# A helical minibinder against a UPF0145 protein

An arginine on a loop of the target, the UPF0145 protein ENM90_02930 from a Desulfurococcaceae archaeon, made polar contacts with both interface helices of a 71-residue minibinder. All structures and binding effects described here were predicted by computation, and none was measured.

Target sequence: MEVNGVIVVTTNTIPGYRIKEVKGLVVGIAARASHFGRDLAALLKNIAGGEVKVYIELLNRAKEEAIMRMVQEAKARGANAVVGFRLATTNISAGVAELYAYGTAVVVEKE

Starting binder: SRPPEMDREMDASMQRFLGLLARRVDLLIDAGDYARALVVYRFARNFGRANRVPGAEADERYMERRLREAQ

Predicted complex (target, then binder):
Amino acid sequence: MEVNGVIVVTTNTIPGYRIKEVKGLVVGIAARASHFGRDLAALLKNIAGGEVKVYIELLNRAKEEAIMRMVQEAKARGANAVVGFRLATTNISAGVAELYAYGTAVVVEKE
Amino acid sequence: SRPPEMDREMDASMQRFLGLLARRVDLLIDAGDYARALVVYRFARNFGRANRVPGAEADERYMERRLREAQ
């Protein structure tokens, strides 16, 4: 997958490329996702599919924000790829957790 | 300058969600289901406040007024 010119993969390598330089850990955090959910279970009993659909769209936007921020940090370090990409959460019990995108920023070149 | 976490698309999506929740509160009040209307209202209030959603105070005041008038 490519995000703003940065290759992003869950693997530690990219087929057809060699890692020229390691730029270190990069992290993106979705800043606005952390406070949705104290009453989420009760809410779901009282809404329809239209409201649920928009809520799911919010979660997807939070994921996109986290990935974009991680990629921005990788670019700032001069990287063109992120390997070992992962998504993680830290506060799922609060409803919509802080979403983290992280990985190792690297400079790759075609073999 | 804008707050670091502010994204026009995220703000718009959160505003849309709050609008839908306020509409759900209206529908539940019109149906006489005040208990469920309160559940949706409390979630919407907490969501708007916690995420600092632009315009959330207007939605909150509107829902409160509707609930007060219905009682």
């Amino acid at each position: 997958m490519e995000v703003n010119g940065v290759i992003v993969v869950t693997t530690n390598t990219i087929p057809g490329y060699r890692i020229k330089e390691v730029k270190g850990l990069v992290v993106g955090i979705a800043a606005r996702a952390s406070h949705f959910g104290r009453d989420l279970a009760a809410l779901l009993k009282n809404i329809a599919g239209g409201e649920v659909k928009v809520y799911i769209e919010l979660l997807n936007r939070a994921k996109e924000e986290a990935i974009m921020r991680m990629v921005q940090e990788a670019k700032a370090r001069g990287a063109n790829a992120v390997v070992g990409f992962r998504l993680a959460t830290t506060n799922i019990s609060a409803g919509v957790a802080e979403l983290y995108a992280y990985g190792t920023a690297v400079v790759v070149e075609k073999e | 300058s804008r707050p670091p976490e502010m994204d026009r698309e995220m703000d718009a999506s959160m505003q849309r969600f709050l609008g839908l929740l306020a509409r759900r509160v209206d529908l539940l009040i019109d149906a006489g289901d005040y208990a469920r209307a309160l559940v949706v209202y409390r979630f919407a209030r907490n969501f708007g406040r916690a995420n600092r959603v632009p315009g959330a105070e207007a939605d909150e005041r509107y829902m409160e007024r509707r609930l007060r008038e219905a009682q």

Besides this arginine, target Arg32, the binder's first helix followed a helical stretch from target Glu51 to Ala62, while its second lay along target His35 to Asn46. Each variant was made from, and compared with, the incumbent, meaning the best design so far. Residues belong to the binder unless assigned to the target.

## The contact faces of the two helices

Replacing Arg24 with Asn and Phe47 with Ile was predicted to weaken binding greatly. Arg24 had formed a salt bridge with target Glu51, and Phe47 had rested against target Leu58. The variant could not be placed reliably, perhaps for want of the charge, the ring or both.

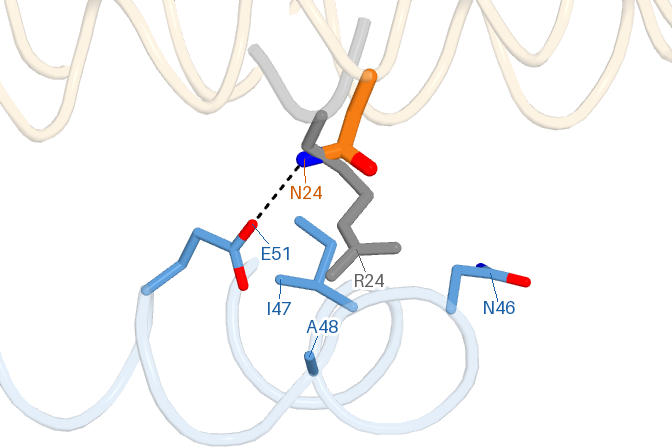
Arg24 to Asn near target Glu51, with the old side chain gray, the new one orange and target residues blue. Throughout, dashed lines are the polar contacts of just the one model drawn; the text counts only contacts that most of the models share.

Following Asn46 to Asp and Ala50 to Glu, predicted binding was sharply reduced. The original residues had lain near target Asp39 and against target His35, respectively. No dependable pose emerged, although repulsion between the added acids and target Asp39 was a plausible cause.

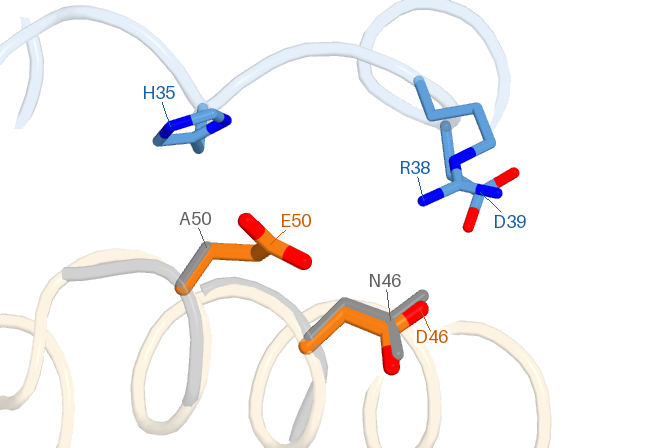
Asn46 to Asp and Ala50 to Glu, overlaid on the earlier pose near target His35, Arg38 and Asp39.

Carrying Phe43 to Asp and Phe47 to Val, the binder was expected to attach far less firmly. Phe43 had covered target Asp39 and Leu43, and Phe47 had met target Leu58. The variant's placement was uncertain, but removing two rings and setting acid beside acid probably suited this partly hydrophobic surface poorly.

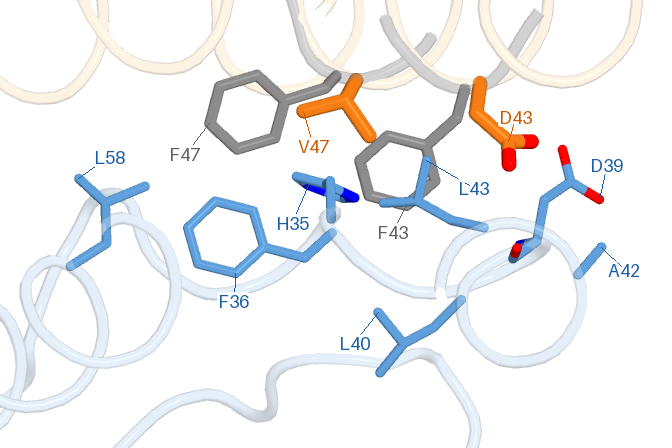
Phe43 to Asp and Phe47 to Val, overlaid on the earlier pose near target Asp39, Leu43 and Leu58.

When introduced together, Leu28 to Phe and Val40 to Leu severely impaired modelled binding. Leu28 had only grazed target Asn46, whereas Val40 had sat against target Leu43. Both replacements added bulk, suggesting crowding, though no trustworthy complex was available to show it.

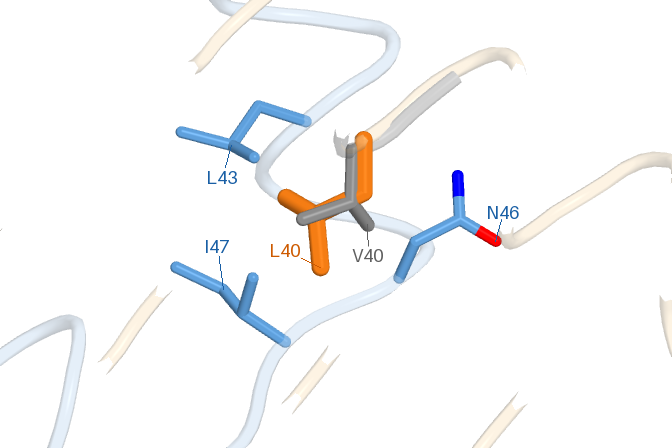
Val40 to Leu, overlaid on the earlier pose near target Leu43, Asn46 and Ile47.

## The first helix and the target's arginine loop

Arg2 to Pro with Asp11 to Asn strengthened predicted binding, and this variant became the incumbent. Arg2 had lacked a steady partner, whereas proline lay against target Glu65 and Arg69. At position 11, a hydrogen bond to target Arg32 replaced the salt bridge. Proline suits the start of a helix and may have steadied it, but neither replacement was tested alone.

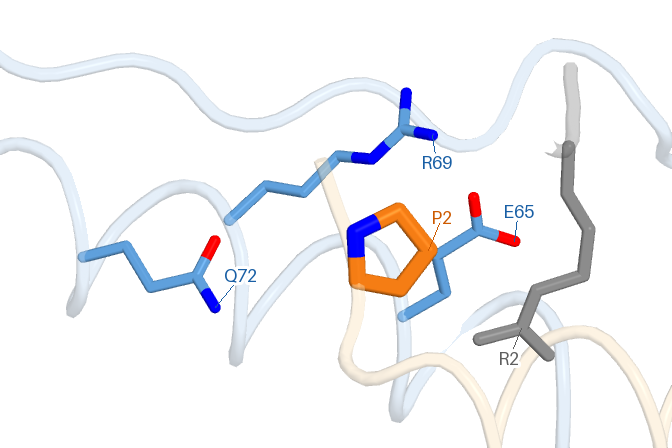
Arg2 to Pro near target Glu65 and Arg69, with the old binder overlaid on the new pose.

After Glu9 to Asp and Phe17 to Leu, computed binding was reduced. The shorter acid scarcely reached target Arg61, losing a salt bridge. Leucine kept the ring's contacts with target Glu51, Val54 and Leu58 but missed target Tyr55, and Met10 and Leu20 also lost some packing. Reach appeared to matter even where charge or hydrophobicity was conserved.

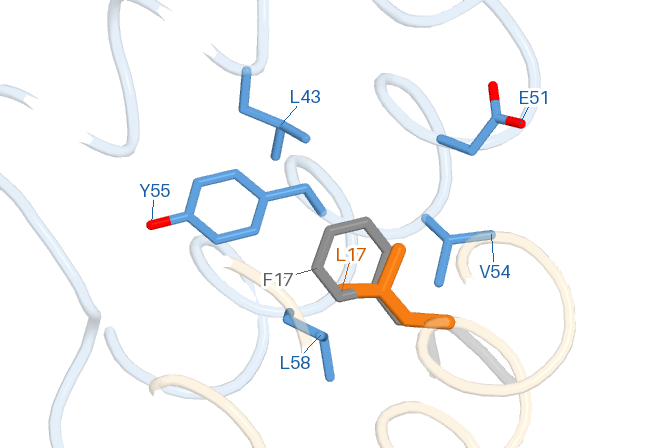
Phe17 to Leu among target Glu51, Val54, Tyr55 and Leu58.

With Ala50 to Ser and Asn51 to Tyr, the binder was predicted to hold less firmly. Position 50 made only glancing contacts before and after. Tyrosine spread over target Arg32, Ser34 and His35 and hydrogen-bonded to the backbone of the last, but Asn51's backbone hydrogen bond to target Arg32 disappeared. The ring may have been a poor exchange for that bond.

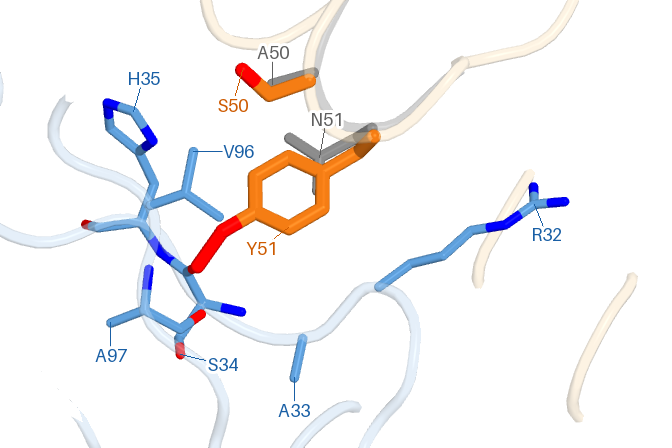
Ala50 to Ser and Asn51 to Tyr near target Arg32, Ser34, His35 and Val96.

Introducing Met14 to Leu and Arg24 to Lys impaired predicted binding. Leucine retained the contacts with target Arg32 and Leu58, but lysine, although still positive, lost the salt bridge to target Glu51. Asn51 also lost its backbone bond to target Arg32. The bridge may have needed arginine's longer reach and broader charged group.

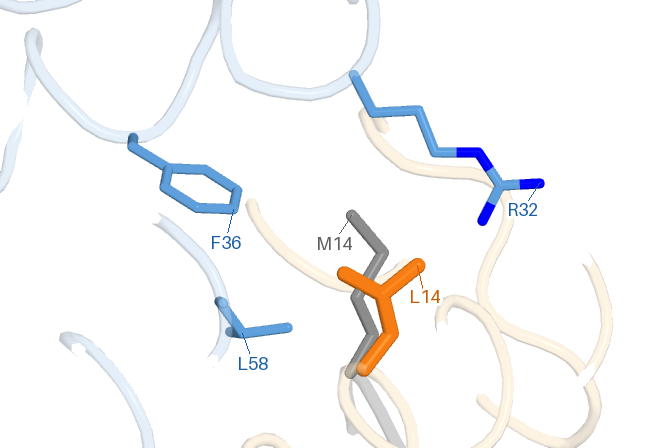
Met14 to Leu beside target Arg32, Phe36 and Leu58.

Pro3 to Leu with Asn51 to Glu strengthened modelled binding, and both were carried forward. Where proline had merely brushed the surface, leucine settled against target Met68, Arg69 and Gln72, while glutamate preserved the backbone hydrogen bond to target Arg32. Pro2 moved over to target Met68, Ser1 gained a hydrogen bond to target Gln72, and Ser13 traded contact with target Leu58 for a hydrogen bond to target Glu57. Fuller terminal packing and an acid near the loop's arginine could each have contributed.

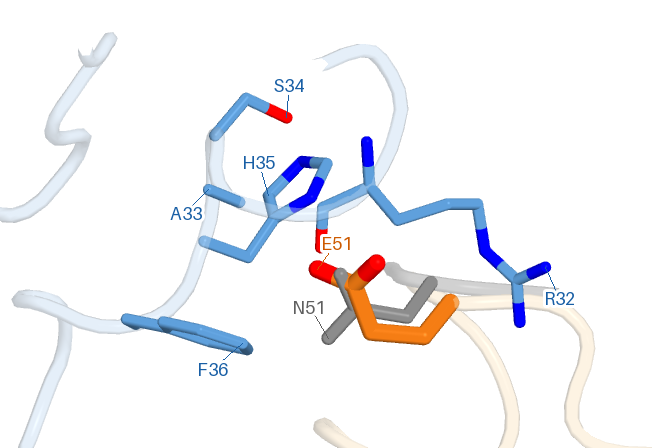
Asn51 to Glu beside the target loop from Arg32 to Phe36.

Following Phe47 to Met and Ala50 to Gly, predicted binding was enhanced, giving a new incumbent. Phe47 had by then come to lie against target Phe36, and methionine kept that contact, while glycine largely withdrew from target His35. Met10, Leu21 and Phe43 gained contacts with target Phe36, Glu51 and Arg38, respectively, although Met14 left target Arg32. A flexible chain and a smaller neighbour may have let the helices settle more closely.

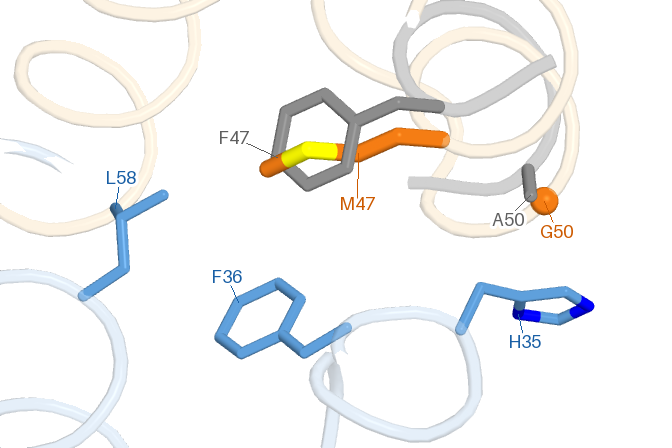
Phe47 to Met and Ala50 to Gly near target His35, Phe36 and Leu58.

Bearing Met6 to Tyr and Arg24 to His, the binder was expected to attach much less firmly. Met6 had lain along target Glu64, Glu65 and Met68, and Arg24 had paired with target Glu51. No reliable arrangement was found. Histidine, short and mostly neutral, was unlikely to sustain the salt bridge, and the rigid tyrosine may also have fitted badly.

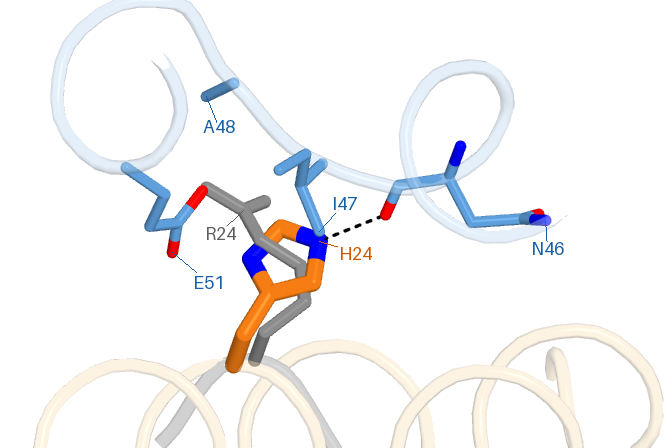
Arg24 to His near target Asn46, Ile47 and Glu51.

When placed in the incumbent, Leu3 to Ser and Gly50 to Thr impaired computed binding. Serine gave up leucine's hold on target Met68, Arg69 and Gln72, and Ser1 lost its hydrogen bond. Threonine restored packing against target His35, but Met10 left target Phe36 and Phe43 left target Arg38. This reversal of earlier gains was consistent with a preference for hydrophobic bulk at position 3 and minimal bulk at 50.

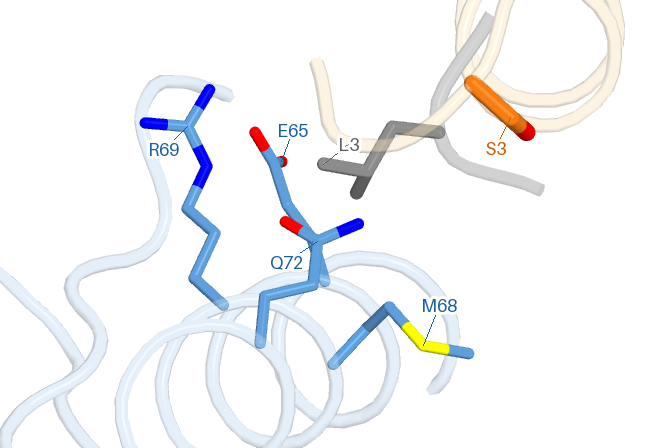
Leu3 to Ser near target Met68, Arg69 and Gln72.

## The second helix and the acidic contacts

Val40 to Leu with Phe43 to Tyr greatly weakened predicted binding. Both original residues had touched target Leu43, with Phe43 also covering target Arg38 to Leu40. The binder shifted, bringing leucine to target Tyr100 and tyrosine to target Ala88, and the bonds from Asp7 and binder Glu51 to target Arg32 were lost. The original site apparently had little spare room.

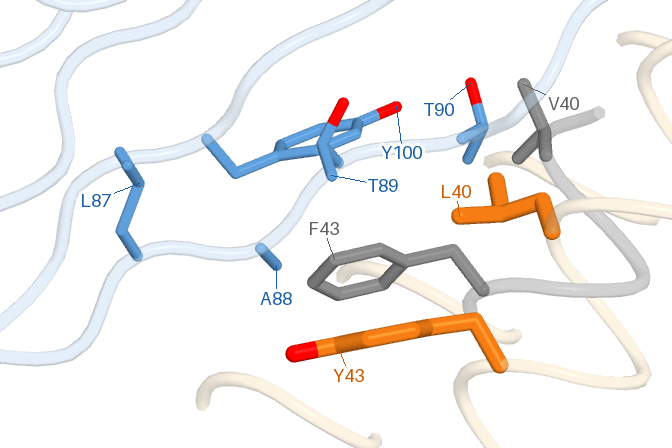
Val40 to Leu and Phe43 to Tyr near target Ala88 and Tyr100, with the old binder overlaid on the new pose.

After binder Asn46 to Met and Glu51 to Trp, modelled binding was markedly reduced. The glutamate had nestled into the loop, hydrogen-bonding to the backbone of target Ala33, Ser34 and His35 and to the histidine's side chain, besides its bond to target Arg32. Tryptophan touched the loop but made none of these bonds. Methionine's new packing against target His35 and Asp39 seemingly could not make up for that polar network.

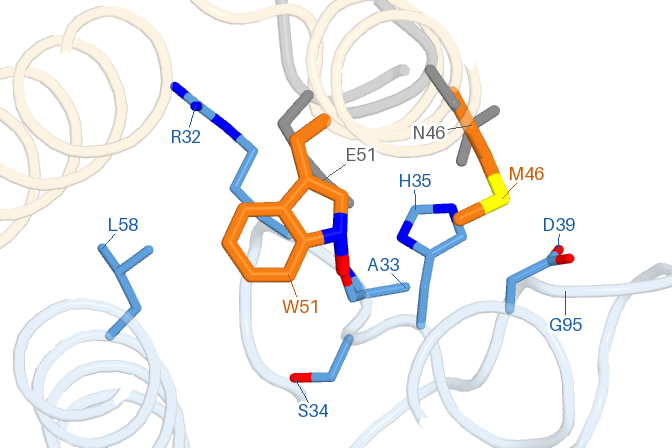
Binder Asn46 to Met and Glu51 to Trp near target Arg32 to His35 and Asp39.

Carrying Asp7 to Ile and Leu21 to Phe, the binder was predicted to attach far more loosely. Asp7 had formed a salt bridge with target Arg32, and Leu21 had leaned on target Glu51. The variant had no well-defined pose, leaving both the missing charge and the larger side chain as possible causes.

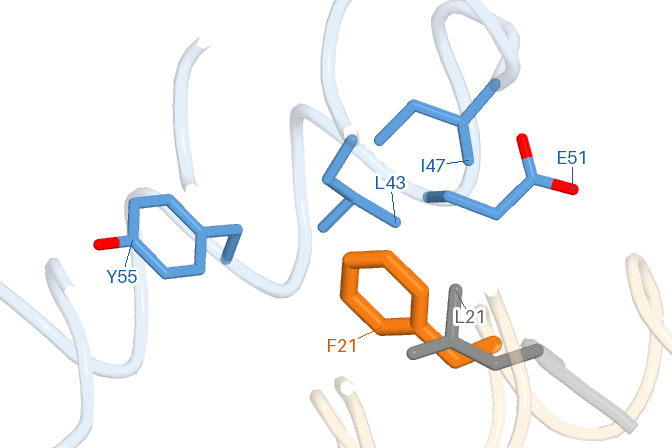
Leu21 to Phe, overlaid on the earlier pose near target Leu43, Glu51 and Tyr55.

Introduced as a pair, binder Glu9 to Asp and Glu51 to Asp severely impaired predicted binding. Asp9 lost the salt bridge to target Arg61, and Asp51 kept no steady contact at all. Each replacement preserved charge and removed just one methylene group, which pointed to the placement of the carboxylates as the requirement.

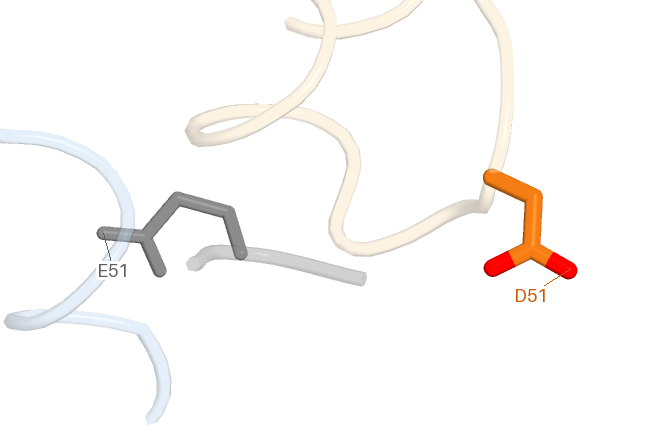
Binder Glu51 to Asp, with the old binder overlaid on the new pose and no target residue close enough to draw.

Val40 to Leu with Arg52 to Tyr weakened computed binding substantially. Position 52 only skimmed target Arg32 in either form, but leucine met target Asn46 and Ile47 instead of target Leu43. Asp7 lost its salt bridge and approached the like-charged target Glu65. Leucine at 40 had now accompanied three large setbacks, making it the likelier cause, though it was never isolated.

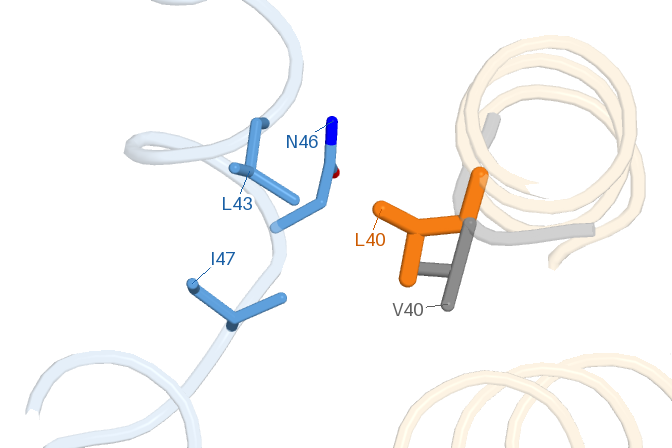
Val40 to Leu beside target Leu43, Asn46 and Ile47.

## The hydrophobic middle of the first helix

Following Phe17 to Tyr and Leu21 to Phe, predicted binding fell steeply. Phe17 had sat among target Glu51, Val54, Tyr55 and Leu58, with Leu21 one turn away against target Glu51. A buried hydroxyl or crowding between rings might have been responsible, but the complex was too uncertain to tell.

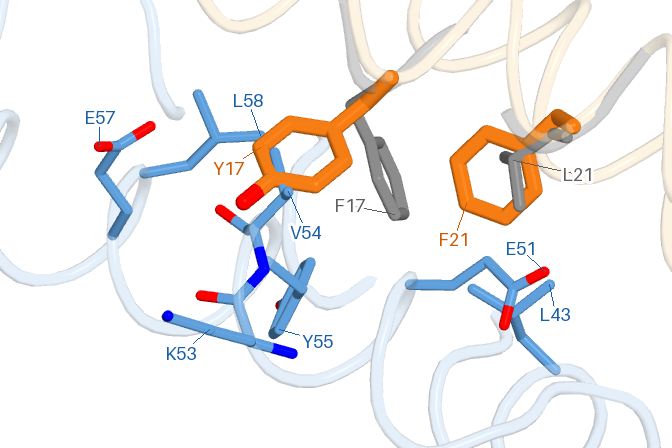
Phe17 to Tyr and Leu21 to Phe, overlaid on the earlier pose near target Glu51, Val54, Tyr55 and Leu58.

With Met14 to Ile and Phe17 to Leu, the binder was expected to attach less firmly. Isoleucine kept target Leu58 but lost target Phe36, while leucine at 17 no longer reached target Leu58. Binder Glu51 also lost hydrogen bonds to target Arg32 and Ser34, suggesting that shorter side chains in the middle disturbed the loop contacts too.

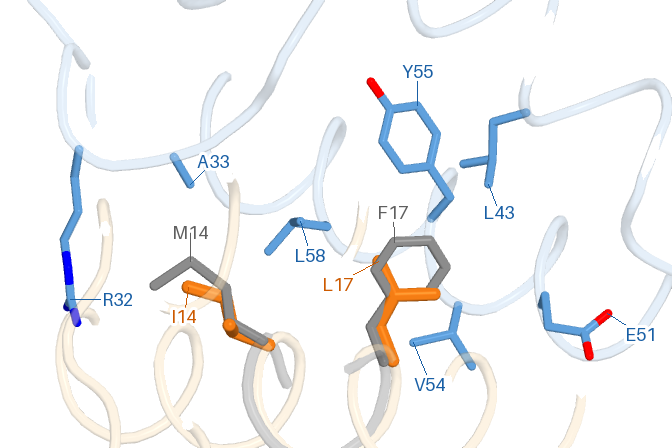
Met14 to Ile and Phe17 to Leu near target Arg32, Val54, Tyr55 and Leu58.

## The interface as a whole

The best design combined Arg2 to Pro, Pro3 to Leu, Asp11 to Asn, Phe47 to Met, Ala50 to Gly and Asn51 to Glu, and was predicted to bind far better than the starting binder.

Final binder: SPLPEMDREMNASMQRFLGLLARRVDLLIDAGDYARALVVYRFARNMGRGERVPGAEADERYMERRLREAQ

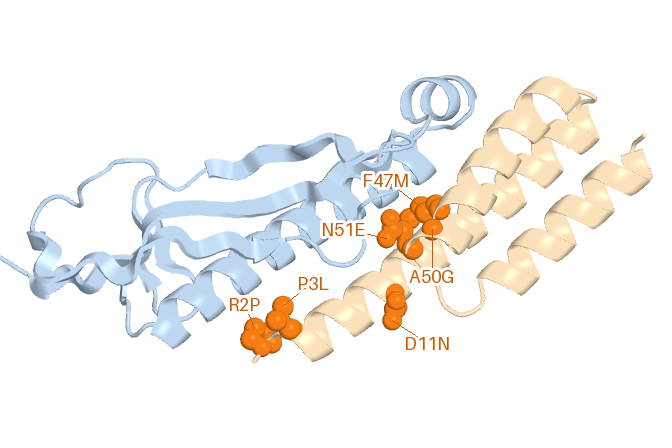
The final complex, with the target pale blue, the binder pale orange and side chains that differ from the start as orange spheres.

Because replacements came in pairs, preferences at single positions remained inferences. On the first helix, the predictions favored Pro2 and hydrophobic Leu3 against target Met68, flexible methionines at 10 and 14 against target Phe36, and Phe17 across target Val54, Tyr55 and Leu58. Around this packing they favored complementary charges with sufficient reach: Asp7, Glu9 and Arg24 opposite target Arg32, Arg61 and Glu51, respectively.

On the second helix, they favored compact Val40 and aromatic Phe43 against target Leu43, methionine at 47, glycine at 50, and a glutamate at 51 to hydrogen-bond into the target's arginine loop. They argued against shortening the glutamates at 9 and 51, replacing Arg24 or Phe17, enlarging positions 21, 40 or 50, and offering an aromatic ring at 51, where the loop presented polar backbone groups.